Designing an antibody Fv against a DUF5753 protein

The target is a DUF5753 domain-containing protein from the Terrabacteria group.

Target sequence: MASLSSLFVAGPGGVMTDEVGVVTGDLELCTELSDDGKLSAAVRYEGAEEWYAVTGGSCVLADPRDHEQVHSLLLGILHRPDG

Starting Fv, numbered sequentially along each chain: VH: QVQLVQSGAEVKKPGASVKVSCKASGYTFTDYFIHWVRQAPGQGLEWMGYIYPLRGHTKYAQNFQDRVTMTRDTSISTAYMELSRLRSDDTAVYYCARMEIGPEVGNFFDYWGQGTTVTVSS VL: DIVMSQSPSSLSASVGDRVTITCKSSQSLTFKFNGQSYLAWYQQKPGKSPKLLIYWASDLASGVPDRFSGSGSGTDFTLTISSLQPEDFATYYCQQRNKGYTFGQGTKLEIK

Computed backbone of the complex, before any changes:
Amino acid sequence: MASLSSLFVAGPGGVMTDEVGVVTGDLELCTELSDDGKLSAAVRYEGAEEWYAVTGGSCVLADPRDHEQVHSLLLGILHRPDG
Amino acid sequence: QVQLVQSGAEVKKPGASVKVSCKASGYTFTDYFIHWVRQAPGQGLEWMGYIYPLRGHTKYAQNFQDRVTMTRDTSISTAYMELSRLRSDDTAVYYCARMEIGPEVGNFFDYWGQGTTVTVSS
Amino acid sequence: DIVMSQSPSSLSASVGDRVTITCKSSQSLTFKFNGQSYLAWYQQKPGKSPKLLIYWASDLASGVPDRFSGSGSGTDFTLTISSLQPEDFATYYCQQRNKGYTFGQGTKLEIK
Repeated sequence: MASLSSLFVAGPGGVMTDEVGVVTGDLELCTELSDDGKLSAAVRYEGAEEWYAVTGGSCVLADPRDHEQVHSLLLGILHRPDG
Repeated sequence: QVQLVQSGAEVKKPGASVKVSCKASGYTFTDYFIHWVRQAPGQGLEWMGYIYPLRGHTKYAQNFQDRVTMTRDTSISTAYMELSRLRSDDTAVYYCARMEIGPEVGNFFDYWGQGTTVTVSS
Repeated sequence: DIVMSQSPSSLSASVGDRVTITCKSSQSLTFKFNGQSYLAWYQQKPGKSPKLLIYWASDLASGVPDRFSGSGSGTDFTLTISSLQPEDFATYYCQQRNKGYTFGQGTKLEIK
């Protein structure tokens, strides 16, 4: 089980989550890769205790070395302004 | 070569404002947070806030919220910190620092500017 | 707010000594998904800006000599210098980023 974390700022369009719907603003992204190759993404408000699952934020990786690149790609997408 | 180069020392009177610049080079300016941290003479480090240059989003420490403004000019890869209504206890060295966004380094301050000394005296 | 307390405030040591500096946080710094800690160590030499030494409590930043090591978890953290060199006399700061960005008050390491 490997996990990566990054702080980011989501725009007003935000990030859809399973538990609370859309979250915006100063957030932290976690991506977790299980031993069977499943990647899942969660976010929290910066400094908060609770994490929310990113809706549709899972996939299966054939090669665990791609985890870091997928995490960076998600950050690039989630940092975008409303457009 | 990642580099942050700050503007020169300033001497100000109480009640004035100061604006410090931080010019970035060697990386894509809009992809990384810029934090501002100050250090009073003989004292430790005090976080003031950050700006995310892509959209100009800012977050300020609560005790600076009413007096600090952080801005940037993406065309010249430069961040600015302006502190208003200066008092003598604002005398400090002011640093800009880059926060790495990549997952490898855990979002800590990997490159710092050389510092700008601001002296507030009557 | 998370308060960071360093110990000692200052110490004197000789070249070749082993030095240990501690940092305690008022709340846990644990990243729940992998057990790493939101904790960094910085070195600051007189008249210079801080330099990142260690991140995630124990990972060495690029170019940092392996005589530096970090350990600890939860609320209690340690920076160790295994054999002091002349260039290691500086002030050392811990910093958390679990909730905001807070520095310890610093530990000044002086030549004996």

All structures and binding outcomes here are computed, not measured.

Trial 1. Heavy-chain E104H + light-chain F31W changes a glutamate near the target's like-charged E68 and a ring resting on target S3, S5, C30 and W51. Here's my read: probably a large loss in predicted affinity. No reliable pose emerges to show which mutation is responsible. The starting design remains the template.

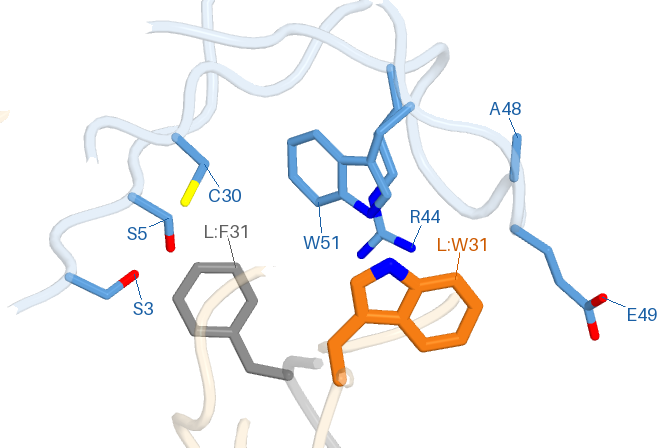
Light-chain F31W, old side chain gray and new orange, with target S3, S5, C30 and W51 in blue. Only one of the repeated predictions is pictured each time, with dashes for its possible hydrogen bonds; the description keeps to bonds found in a majority of the models.

Trial 2. Heavy-chain R55I + light-chain F33G replaces an arginine that touches target P81 and hydrogen-bonds to V9's backbone, plus a ring against target C30 and W51. The variant is predicted to associate far less readily than the template. It cannot be placed confidently, though losing either set of contacts could be costly.

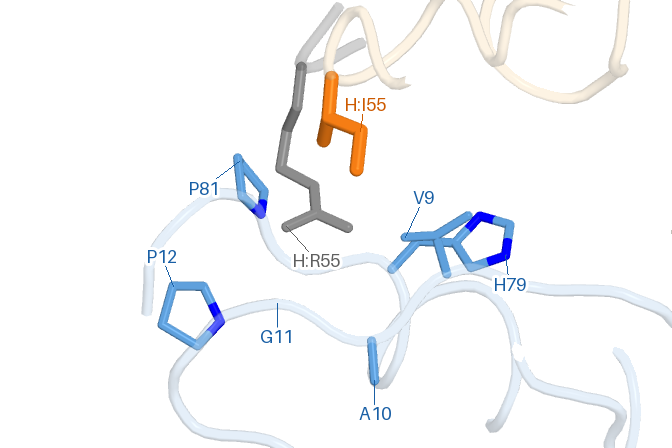
Heavy-chain R55I near target V9 and P81.

Trial 3. Heavy-chain E104Q + light-chain Y101W alters the glutamate beside target E68 and a CDR-L3 tyrosine that touches target L7 and hydrogen-bonds to E46. This variant is predicted to bind better and becomes the template. Q104 hydrogen-bonds to E68, W101 lies against L7 and E46, and the light-chain G100 backbone also bonds to E46. Relieved charge repulsion and a broader ring may both help.

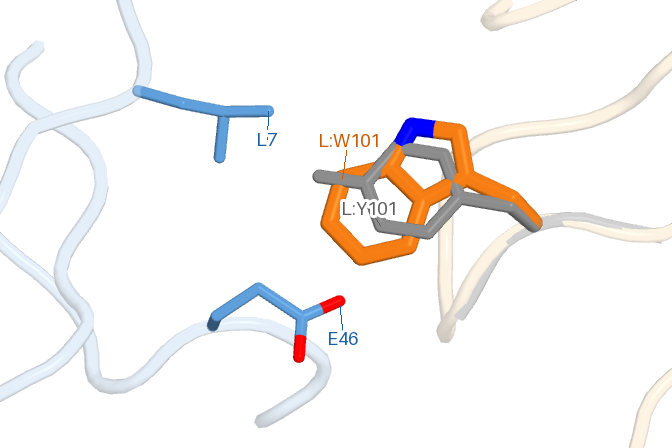
Light-chain Y101W with target L7 and E46.

Trial 4. Light-chain R97Y swaps a CDR-L3 arginine that touches target L7 and forms a salt bridge with E28. My read is a steep drop in predicted affinity, so the template stands. The pose is uncertain, but a neutral tyrosine cannot pair charges with E28, which likely matters.

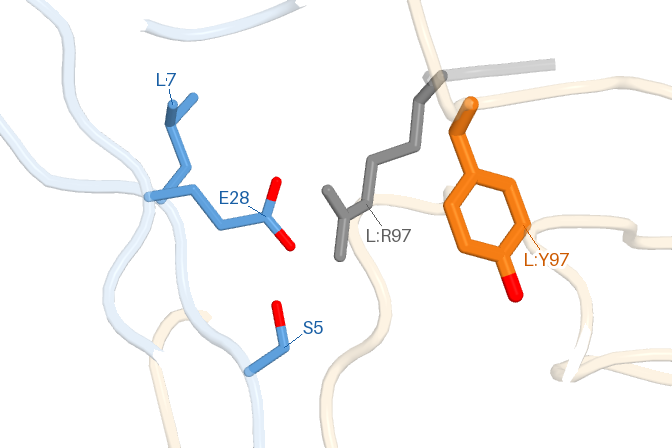
Light-chain R97Y beside target L7 and E28.

Trial 5. Heavy-chain N107Q + light-chain G100Y changes an asparagine that contacts target S6 and L7, bonding to the latter's backbone, and the glycine bonded to target E46. The variant is expected to associate less readily and is dropped. Both positions keep their contacts, but hydrogen bonds to target E68 and R44 vanish as other contacts form. The cost may be indirect.

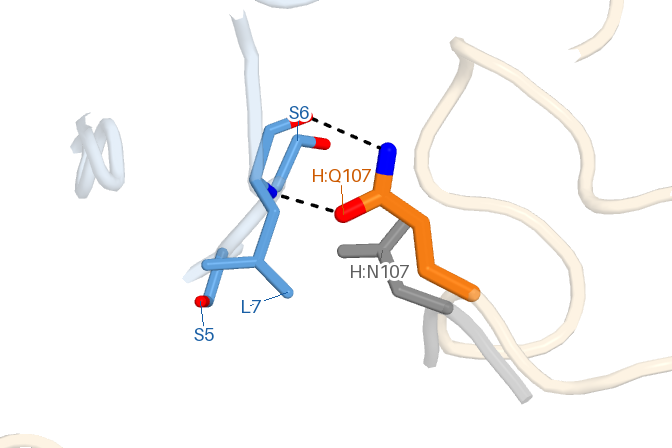
Heavy-chain N107Q along target S5, S6 and L7.

Trial 6. Heavy-chain G102A adds a methyl group where CDR-H3 grazes target S6. The variant is predicted to bind about equally, and the template keeps glycine. Alanine also only brushes S6, and a new salt bridge from light-chain K99 to target E49 brings no evident benefit.

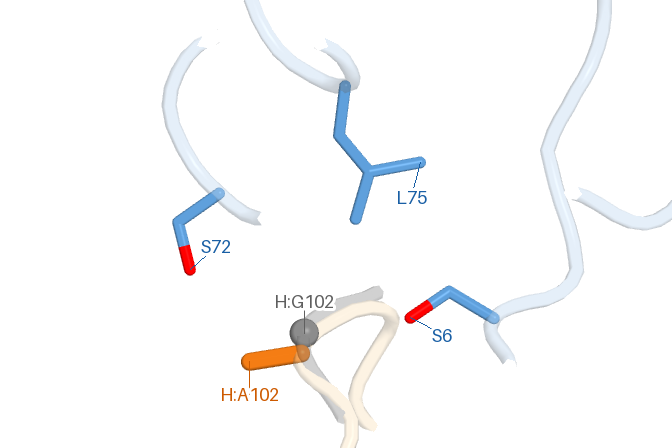
Heavy-chain G102A near target S6, S72 and L75.

Trial 7. Heavy-chain Y52V shrinks a CDR-H2 residue lying against target V9 and H79. I read this as a gain in predicted affinity, and V52 joins the template. Valine hardly reaches either residue, so the contacts do not explain the improvement.

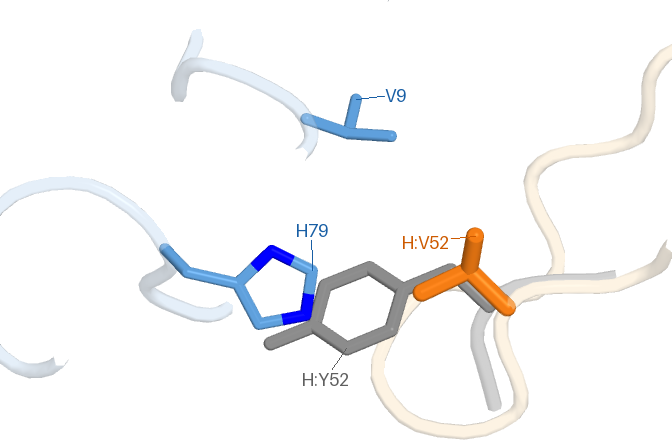
Heavy-chain Y52V with target V9 and H79.

Trial 8. Heavy-chain H57N + light-chain K32N replaces a histidine that touches target V9 and hydrogen-bonds to D26, and a lysine resting on target W51. The modelled variant associates far less readily, leaving the template unchanged. N57 only skims its neighbors, and N32 makes no lasting target contact. The asparagines may be too short.

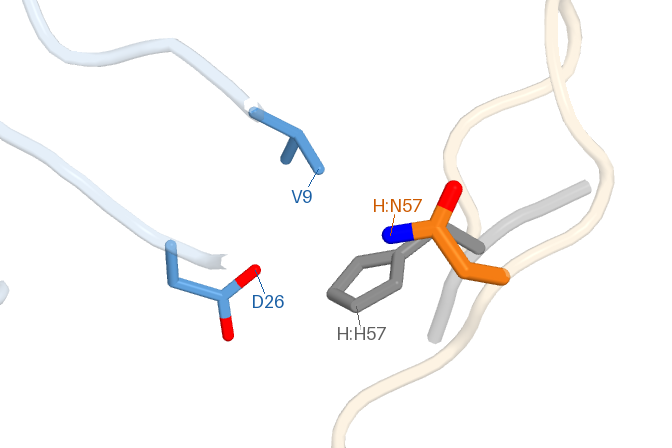
Heavy-chain H57N beside target V9 and D26.

Trial 9. Heavy-chain R55L + light-chain F31Y changes an arginine now bonded to the target backbone at V9, A10 and R80, and the ring on target S3, S5, C30 and W51. The variant is predicted to bind far worse and is set aside. Leucine still packs against the target, but its side chain cannot hydrogen-bond, while Y31 retains only W51. Either loss could contribute.

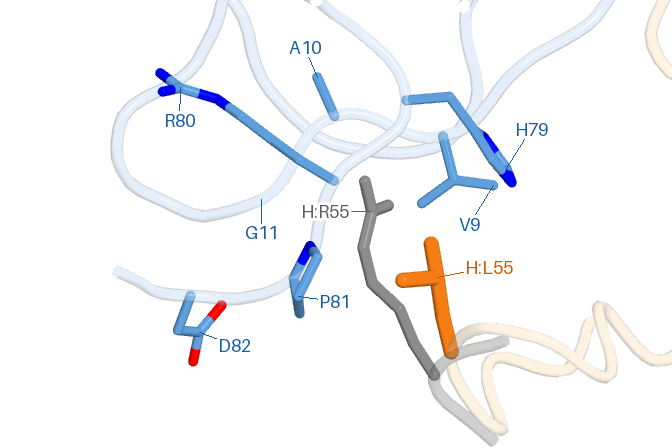
Heavy-chain R55L among target V9, A10, R80 and P81.

Trial 10. Heavy-chain P103G + light-chain Y38F removes a proline against target L4 and H71 and a hydroxyl bonded to target E28 and R44. My read is a loss in predicted affinity, so neither is kept. Both new residues make only glancing contact. Lost hydrogen bonds, reduced packing or a floppier CDR-H3 could be the reason.

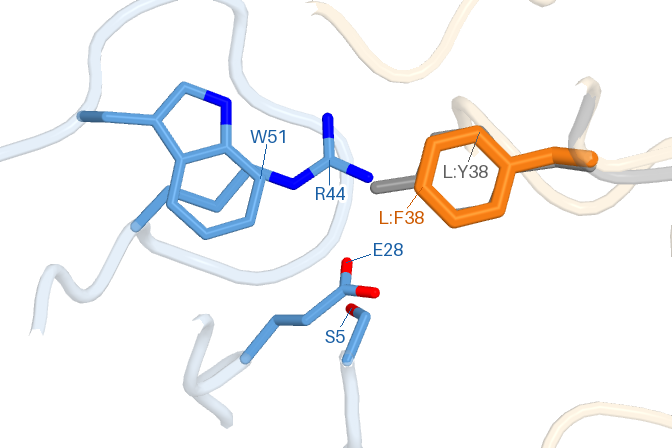
Light-chain Y38F near target E28 and R44.

Trial 11. Light-chain F31D + Q36K puts two charges in CDR-L1, replacing the ring on target S3, S5, C30 and W51 and a glutamine with no consistent target contact. The variant is predicted to associate more readily and becomes the template. D31 forms a salt bridge with target R44 and hydrogen-bonds to W51. K36 lies along target S3, L4 and S5, bonding to the S3 backbone. The mutations may cooperate, with lysine covering surface the ring vacates.

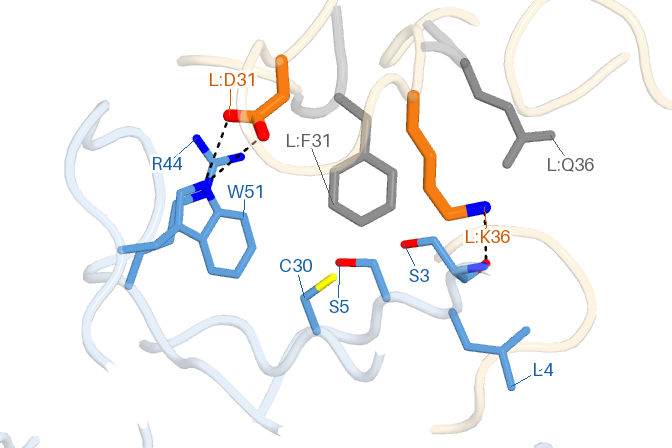
Light-chain F31D + Q36K with target S3, L4, S5, R44 and W51.

Trial 12. Light-chain D31W exchanges the aspartate that engages target R44 and W51. The variant is expected to bind far worse, so D31 stays. Tryptophan touches target C30 and W51 but forfeits the salt bridge, and light-chain K36 loses target L4 and S5. Both negative charge and small size likely count here.

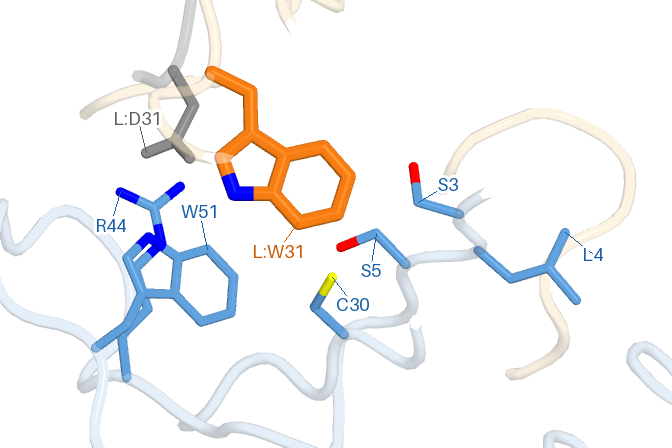
Light-chain D31W beside target C30, R44 and W51.

Trial 13. Heavy-chain H57M changes only the CDR-H2 histidine on target V9 and D26. I read a large loss in computed affinity, and the template holds. Methionine keeps the V9 contact but loses D26. As with asparagine, the hydrogen bond to D26 is gone, suggesting that it is important.

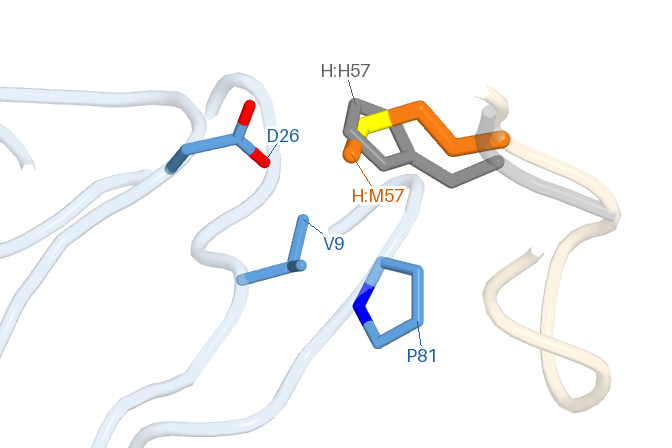
Heavy-chain H57M near target V9 and D26.

Trial 14. Heavy-chain M99W enlarges a CDR-H3 residue nestled against target L7. The variant is predicted to associate far less readily and is discarded. Tryptophan scarcely meets L7, and heavy-chain N107 loses its packing with target S6 and L7. The rigid ring probably disrupts a spot that suits flexible methionine.

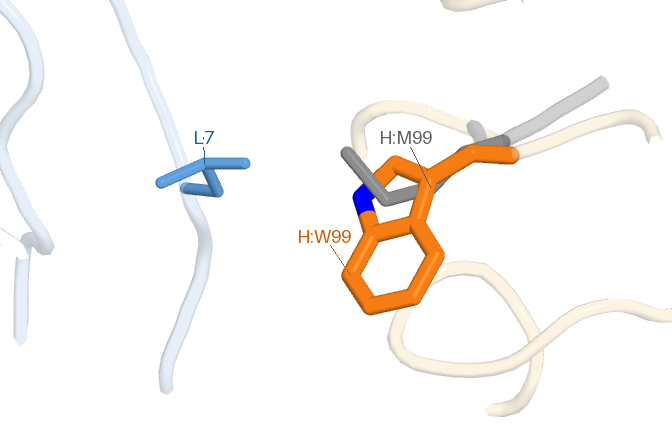
Heavy-chain M99W with target L7.

Trial 15. Heavy-chain R55V + N107L replaces the arginine, now resting on target P81, and the asparagine bonded to target L7's backbone. The variant is predicted to bind far worse and is not kept. No dependable pose results. Leucine's side chain cannot make that hydrogen bond, but either mutation could be responsible.

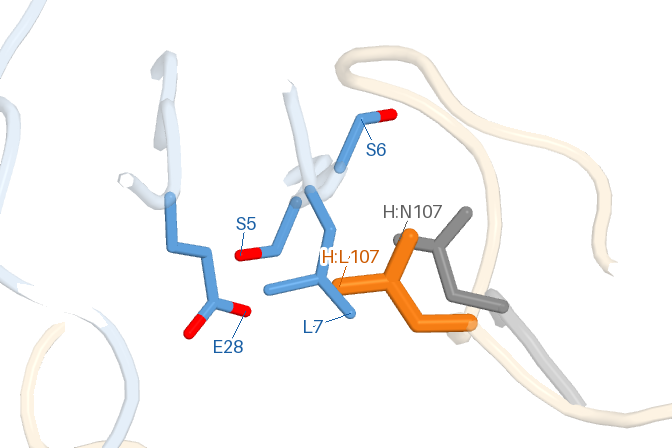
Heavy-chain N107L, laid onto the template's pose, near target S6, L7 and E28.

The best design comes from trial 11 and is predicted to bind far better than the start, with a confidently modelled interface. It carries heavy-chain Y52V + E104Q and light-chain F31D + Q36K + Y101W.

Final Fv: VH: QVQLVQSGAEVKKPGASVKVSCKASGYTFTDYFIHWVRQAPGQGLEWMGYIVPLRGHTKYAQNFQDRVTMTRDTSISTAYMELSRLRSDDTAVYYCARMEIGPQVGNFFDYWGQGTTVTVSS VL: DIVMSQSPSSLSASVGDRVTITCKSSQSLTDKFNGKSYLAWYQQKPGKSPKLLIYWASDLASGVPDRFSGSGSGTDFTLTISSLQPEDFATYYCQQRNKGWTFGQGTKLEIK

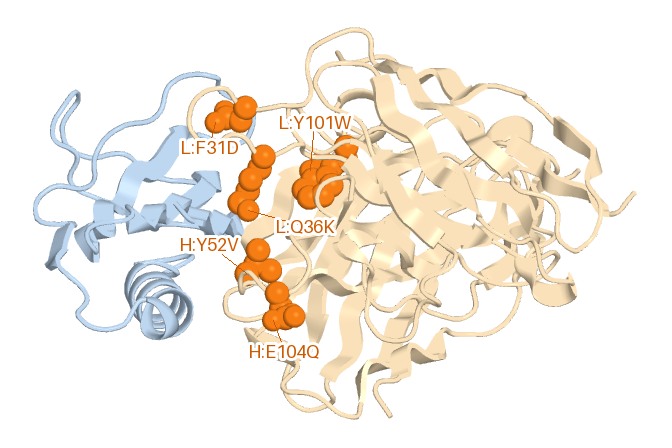
The final complex, with the target pale blue, the binder pale orange and mutated side chains as orange spheres.

The predictions favor snug packing around target L7, supported by well-matched polar contacts. Single mutations make the clearest case for a small acid at light-chain 31 facing target R44, arginine at light-chain 97 facing E28, a hydrogen-bonding histidine at heavy-chain 57 facing D26, and flexible methionine at heavy-chain 99 against L7. Heavy-chain 52 does better with valine than tyrosine.

Paired mutations give weaker support to neutral heavy-chain Q104 near target E68, to light-chain K36 and W101, and to keeping heavy-chain R55, P103 and N107 and light-chain F33 and Y38. The predictions argue against tryptophan at light-chain 31 or heavy-chain 99, and against trading the polar partners of target D26, E28 and R44 for hydrophobic bulk.